Researcher: Which surface of the target does this antibody Fv cover?

Modeller: Mainly a helix of a CMP/dCMP-type deaminase domain-containing protein from the Parcubacteria group, plus neighbouring strand and loop residues. All complexes here are modelled, so the binding outcomes are predictions, not measurements.

Researcher: The target sequence is: MEYTNITEEDRELIDAATTVIQKNFLYGKHHVGSAVRSKSGKIYVGVHLESQNIDVCAEHVAMGMVVSNGEREFDSIVAITMWDVPKPTIILPCNTCRELINFYGPETWVILEINGGPKKCKAKDLITLA

The starting Fv is: VH: QVQLQESGPGLVKPSETLSLTCTVSGFKITNYDLHWVRQAPGKGLEWLGVIDTDGDTDYNTPFTSRLTISVDTSKNQFSLKLSSVTAADTAVYYCARGVASFMKHWGQGTLVTVSS VL: EIVLTQSPDFQSVTPKEKVTITCRASQSINYSLHWYQQKPDQSPKLLIKHADELVSGIPSRFSGSGSGTDFTLTINSLEAEDAATYYCQQSFKSPATFGQGTKLEIK

Predicted starting complex, target first:
Amino acid sequence: MEYTNITEEDRELIDAATTVIQKNFLYGKHHVGSAVRSKSGKIYVGVHLESQNIDVCAEHVAMGMVVSNGEREFDSIVAITMWDVPKPTIILPCNTCRELINFYGPETWVILEINGGPKKCKAKDLITLA
Amino acid sequence: QVQLQESGPGLVKPSETLSLTCTVSGFKITNYDLHWVRQAPGKGLEWLGVIDTDGDTDYNTPFTSRLTISVDTSKNQFSLKLSSVTAADTAVYYCARGVASFMKHWGQGTLVTVSS
Amino acid sequence: EIVLTQSPDFQSVTPKEKVTITCRASQSINYSLHWYQQKPDQSPKLLIKHADELVSGIPSRFSGSGSGTDFTLTINSLEAEDAATYYCQQSFKSPATFGQGTKLEIK
Repeated sequence: MEYTNITEEDRELIDAATTVIQKNFLYGKHHVGSAVRSKSGKIYVGVHLESQNIDVCAEHVAMGMVVSNGEREFDSIVAITMWDVPKPTIILPCNTCRELINFYGPETWVILEINGGPKKCKAKDLITLA
Repeated sequence: QVQLQESGPGLVKPSETLSLTCTVSGFKITNYDLHWVRQAPGKGLEWLGVIDTDGDTDYNTPFTSRLTISVDTSKNQFSLKLSSVTAADTAVYYCARGVASFMKHWGQGTLVTVSS
Repeated sequence: EIVLTQSPDFQSVTPKEKVTITCRASQSINYSLHWYQQKPDQSPKLLIKHADELVSGIPSRFSGSGSGTDFTLTINSLEAEDAATYYCQQSFKSPATFGQGTKLEIK
């Protein structure tokens, strides 16, 4: 899998995801924040929702905000966890998030942590378990 | 290249409306949160308010009745209006851009003096 | 509103010394604390974001630490160009607020 270096706009996306989870973290309920930049350049954020039987991924919420605001095209996405880590940390999308991102925008950039630094690759290049 | 530049009258009479414009380049203003911050001579930084990507505003408590922040997308500008000014409103006024409630890109600042 | 109290208000410092500036929040703000440097007649410059993340292009002698209510900016080996006023700012809750500032001067 080939990775591309992130841009300053990608750092802003990481900052947005980091801020939204830092403001809204709650043990047992809200552990992950996500930010999505649409093709128009606007940033939308989302926070993970956890319950006894259902998890709603932060990425799902952020992507839903894009669509709820009348946009359908995605440029880039990142997720930041505060669960069981010493500081806010970029995490890889789960299988359901990878499927959703790939279905709606296979060319969407997904920001990942690779060898101690942020990188990105296209959603279509992530391994998805069906 | 991201740039922000404040402009407006440097002198405003008491009780009148202070009006400033921030002209931006290198980005589409509707895609970022746009802030105004001021600094009275010899004093600290004071956040005035923000207009977000949806056009919603949020103002610091002392200014809620006097402050208006607005956007003119056709001119790639956003503005500040502060009504009923007094000498206490004398300050350097900064516009700034952010996406996470902190500001990495700032204008150079413009001094506005409120005096008879 | 969240009040940020910096300490000290003023410090006269010698080059090469380690300098520590503190910021205390009136309630927990997790890591949503940012540090700015402002030189005379200049705009503020972001140094540290999210308590401890060094902004690209800022010298590595600057570092931040803390979470919750107590935060620290450290300059590990002071340079003459670091004479400035330093502000903390929280992004946890509207309205955004700044500390009152800490002025560093060279002896």

Numbering is sequential along each chain, with H: for heavy, L: for light and no prefix for the target. What does H:Y32W do in the first round?

Modeller: H:Y32, in CDR-H1, hydrogen-bonds to E12. With tryptophan, predicted affinity falls sharply. No reliable pose emerges, perhaps because the larger ring lacks tyrosine's hydroxyl and fits poorly.

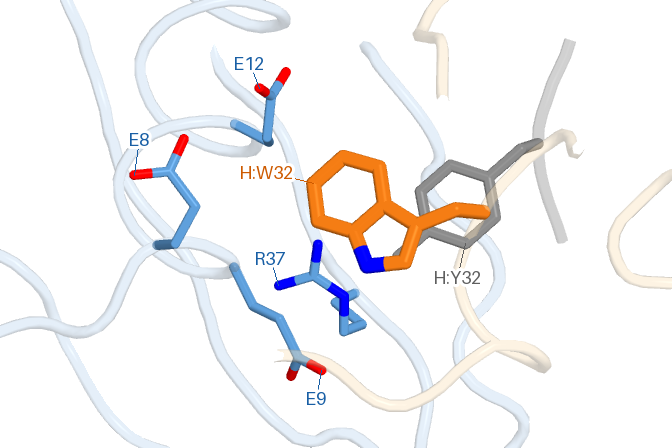
H:Y32W near E8, E9, E12 and R37, with the old side chain gray, the new one orange and target residues blue. Throughout, dashed lines are the polar contacts of just the one model drawn; only those that persist from model to model count as bonds in the text.

Researcher: What about L:K49N with L:H50N?

Modeller: Framework residue L:K49 forms a salt bridge with D15. L:H50, in CDR-L2, rests against D15 and T18 and hydrogen-bonds to T19. The pair is predicted to bind far worse and cannot be placed confidently. Short, neutral asparagines probably supply neither the charge nor the reach.

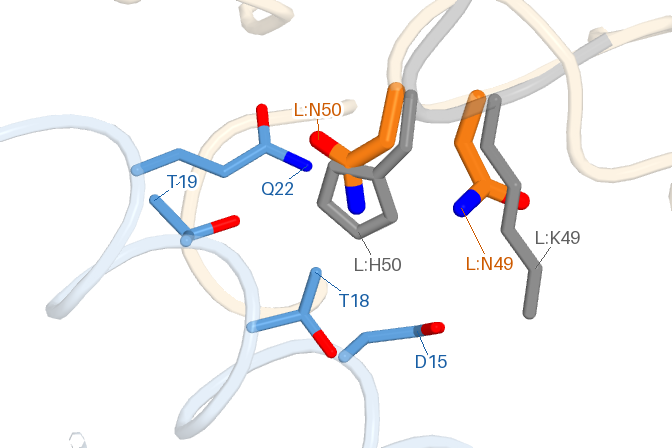
L:K49N and L:H50N overlaid on the earlier pose, beside D15, T18, T19 and Q22.

Researcher: And H:R97H with H:A100Y, in CDR-H3?

Modeller: H:R97 makes a salt bridge with E12, while H:A100 lies against D15 and T19, its backbone hydrogen-bonding to T19. Computed binding goes down steeply, leaving the pose uncertain. Histidine may lose the charge pairing, and tyrosine may crowd the helix.

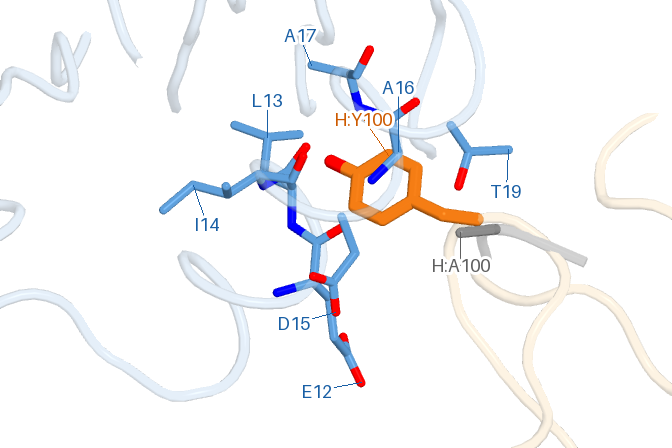
H:A100Y overlaid on the earlier pose, near E12, D15, A16 and T19.

Researcher: What if H:R97W accompanies H:A100Y instead?

Modeller: The same contacts are at stake, and this too is a much poorer predicted binder without a dependable pose. Both rounds remove arginine and add tyrosine, so neither change can be blamed alone.

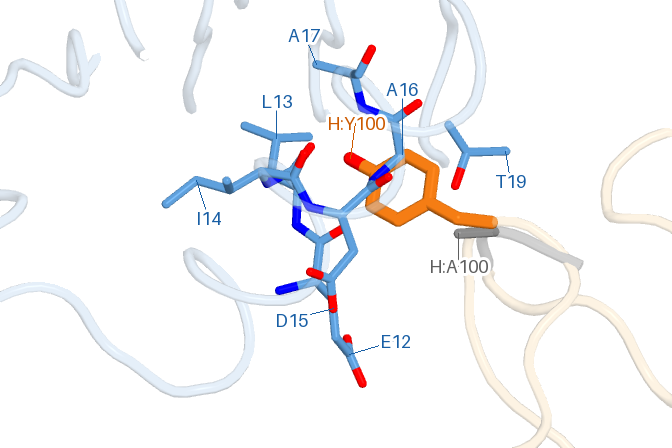
H:A100Y from this pair, overlaid on the earlier pose near D15, A16 and T19.

Researcher: How does L:N30S fare?

Modeller: L:N30, in CDR-L1, hydrogen-bonds to the backbone of Q22. Predicted binding is essentially unchanged, so the starting design remains the current lead. Serine only grazes Q22 and M82. The hydrogen bonds from the L:S32 backbone to Q22 and from L:H50 to T19 also disappear, while H:V99 gains contact with A16, which may compensate.

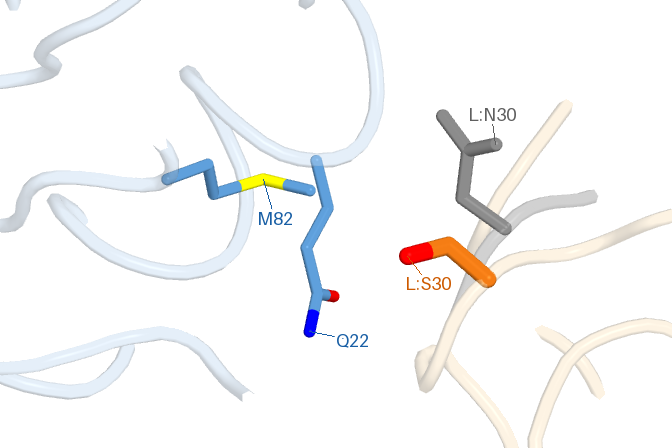
L:N30S beside Q22 and M82.

Researcher: What about L:Y31Q with L:E53D?

Modeller: L:Y31, in CDR-L1, hydrogen-bonds through its backbone to Q22, and L:E53, in CDR-L2, sits near the similarly charged D15. Predicted affinity rises, making this the current lead. Both interactions persist, so the contacts do not explain the gain. The shorter aspartate might ease repulsion, but either substitution could be responsible.

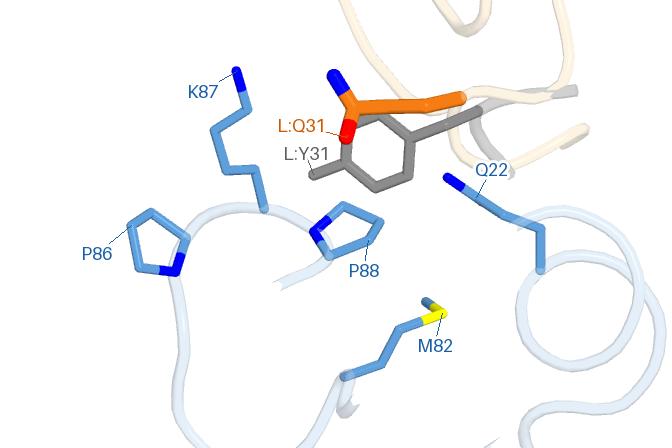
L:Y31Q with Q22, M82, P86, K87 and P88.

Researcher: On that design, what do H:N31H and L:Q31S do?

Modeller: H:N31, in CDR-H1, hydrogen-bonds to the S40 backbone and touches G41 and K42; L:Q31 has the backbone bond to Q22. Predicted binding is greatly reduced. Histidine keeps the packing but loses the S40 bond, and serine scarcely reaches Q22. Either loss could loosen the interface.

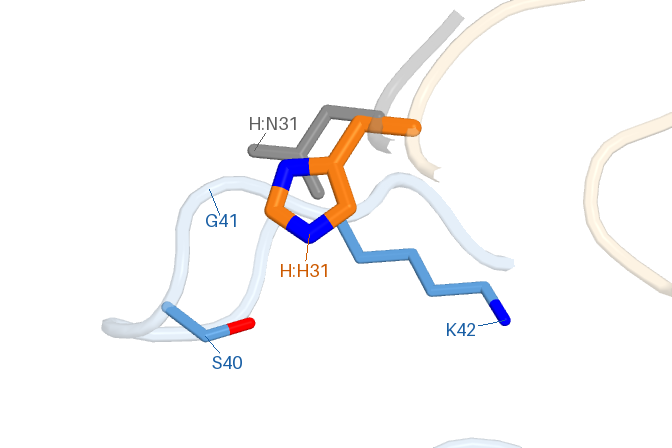
H:N31H beside S40, G41 and K42.

Researcher: And H:F102I?

Modeller: H:F102, in CDR-H3, leans against D15. The variant is predicted to bind better and becomes the current lead. Isoleucine still touches D15, and L:H50 switches its hydrogen bond from T19 to D15. H:A100 loses its D15 contact and its backbone bond to T19. The smaller side chain may let the loops settle differently around D15.

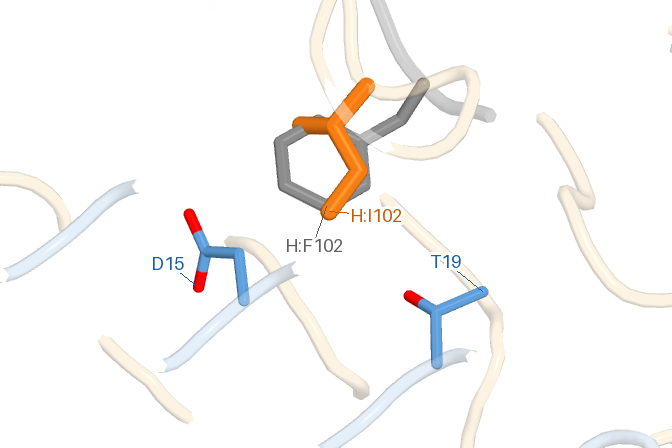
H:F102I next to D15 and T19.

Researcher: What happens with H:N31W?

Modeller: This replaces the asparagine contacting S40, G41 and K42. Computed binding goes far down, and no convincing pose remains. Tryptophan is probably too bulky to reproduce the small amide's bond to the target backbone.

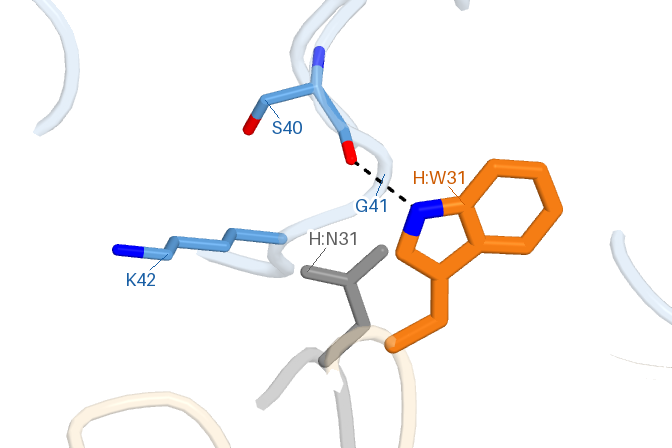
H:N31W beside S40, G41 and K42.

Researcher: And L:D52S?

Modeller: In the current lead, this CDR-L2 aspartate forms a salt bridge with K87, in a target loop. The variant is a poorer predicted binder. Serine makes no lasting target contact, and the L:H50 hydrogen bond returns from D15 to T19. Losing the charge pair is the likely cost.

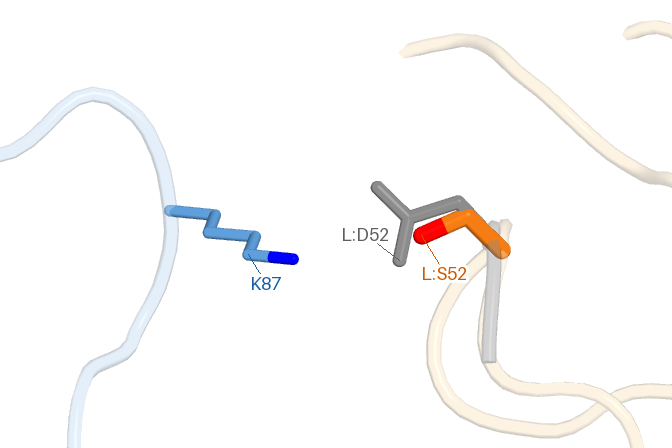
L:D52S with K87.

Researcher: How about L:F92D?

Modeller: L:F92, in CDR-L3, lies against Q22 and K23. Predicted affinity falls steeply. Aspartate only brushes K23, the backbone bonds from L:Q31 and L:S32 to Q22 vanish, and L:H50 again trades D15 for T19. The ring's broad surface seems to seat the light chain in a way that a charge near K23 cannot.

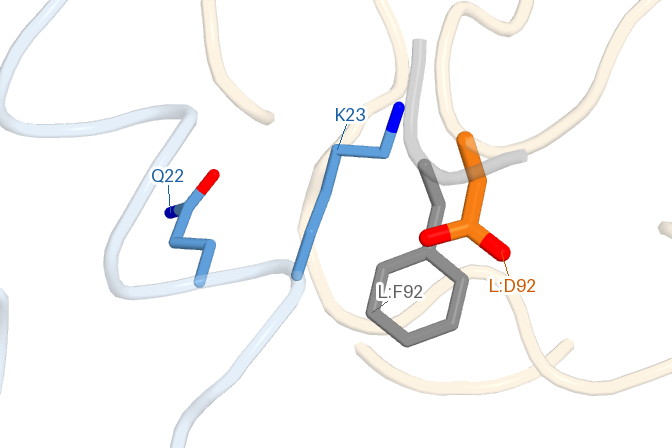
L:F92D beside Q22 and K23.

Researcher: What do H:Y32L and H:I102R do together?

Modeller: H:Y32 supplies a hydrogen bond to E12, and H:I102 touches D15. The variant is predicted to bind much worse, with no trustworthy pose. Leucine's side chain cannot hydrogen-bond, and arginine may be too long despite the nearby acid, though their effects cannot be separated.

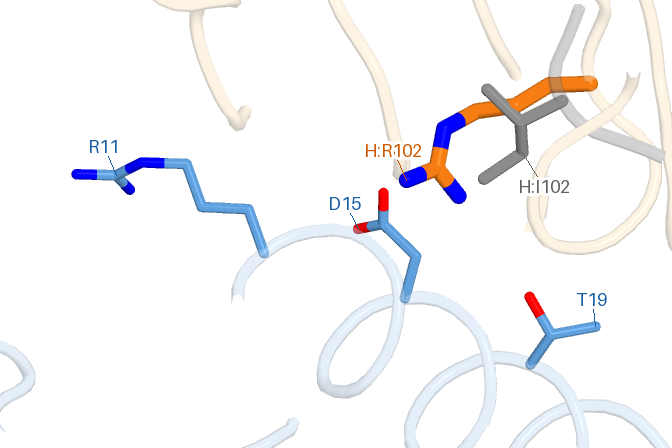
H:I102R overlaid on the earlier pose, near R11, D15 and T19.

Researcher: And L:I29K with L:H50N?

Modeller: L:I29, in CDR-L1, just grazes Q22, while L:H50 hydrogen-bonds to D15 and rests against D15 and T18. Predicted binding is sharply reduced. Lysine finds no stable target partner, and asparagine only skims D15, T18 and Q22. L:Q31 and L:S32 lose their backbone bonds to Q22, and L:F92 leaves K23. Either losing the histidine ring or disturbing CDR-L1 might shift the light chain.

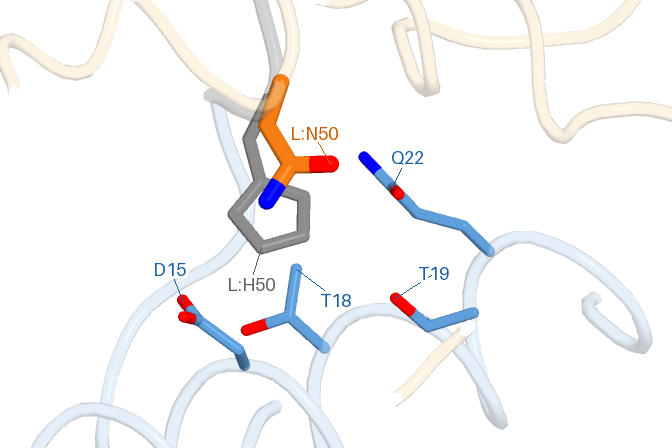
L:H50N with D15, T18, T19 and Q22.

Researcher: What about H:V99Y with L:S32R?

Modeller: H:V99, in CDR-H3, sits against E12, and L:S32, in CDR-L1, hydrogen-bonds to Q22 through both backbone and side chain. Computed binding goes down heavily, and the Fv has no reliable placement. Either large replacement could crowd the helix.

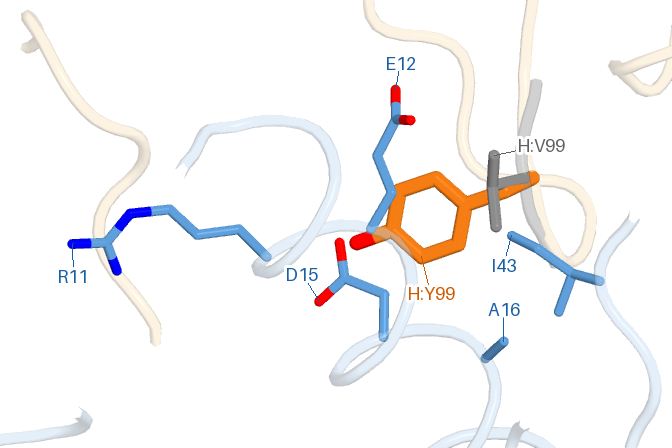
H:V99Y overlaid on the earlier pose, near E12, D15, A16 and I43.

Researcher: Which design is best overall?

Modeller: The one carrying L:Y31Q, L:E53D and H:F102I. It is predicted to bind far better than the start, with moderate confidence in its interface. Its sequence is: VH: QVQLQESGPGLVKPSETLSLTCTVSGFKITNYDLHWVRQAPGKGLEWLGVIDTDGDTDYNTPFTSRLTISVDTSKNQFSLKLSSVTAADTAVYYCARGVASIMKHWGQGTLVTVSS VL: EIVLTQSPDFQSVTPKEKVTITCRASQSINQSLHWYQQKPDQSPKLLIKHADDLVSGIPSRFSGSGSGTDFTLTINSLEAEDAATYYCQQSFKSPATFGQGTKLEIK

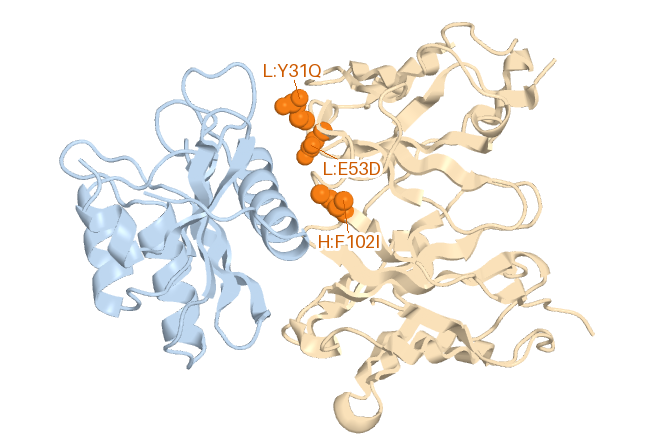
The final complex, with the target pale blue, the binder pale orange and side chains that differ from the start as orange spheres.

Researcher: So what does this target want from a binder?

Modeller: The predictions favor complementary partners for the helix's acids: H:K104 at E8, H:R97 and H:Y32 at E12, and L:K49 and L:H50 at D15, although only H:Y32 is varied alone. Away from the helix, they favor a small amide at H:N31 for the S40 backbone and an acid at L:D52 for K87.

Around Q22 and K23, they favor CDR-L1 hydrogen bonds supported by the aromatic L:F92, with serine tolerated in place of L:N30. Isoleucine is preferred to phenylalanine at H:102, and L:Q31 with L:D53 is favored as a pair. They argue against tryptophan at H:31 or H:32 and, on the weaker evidence of paired substitutions, against enlarging H:V99, H:A100 or L:S32, where the binder lies close to the helix.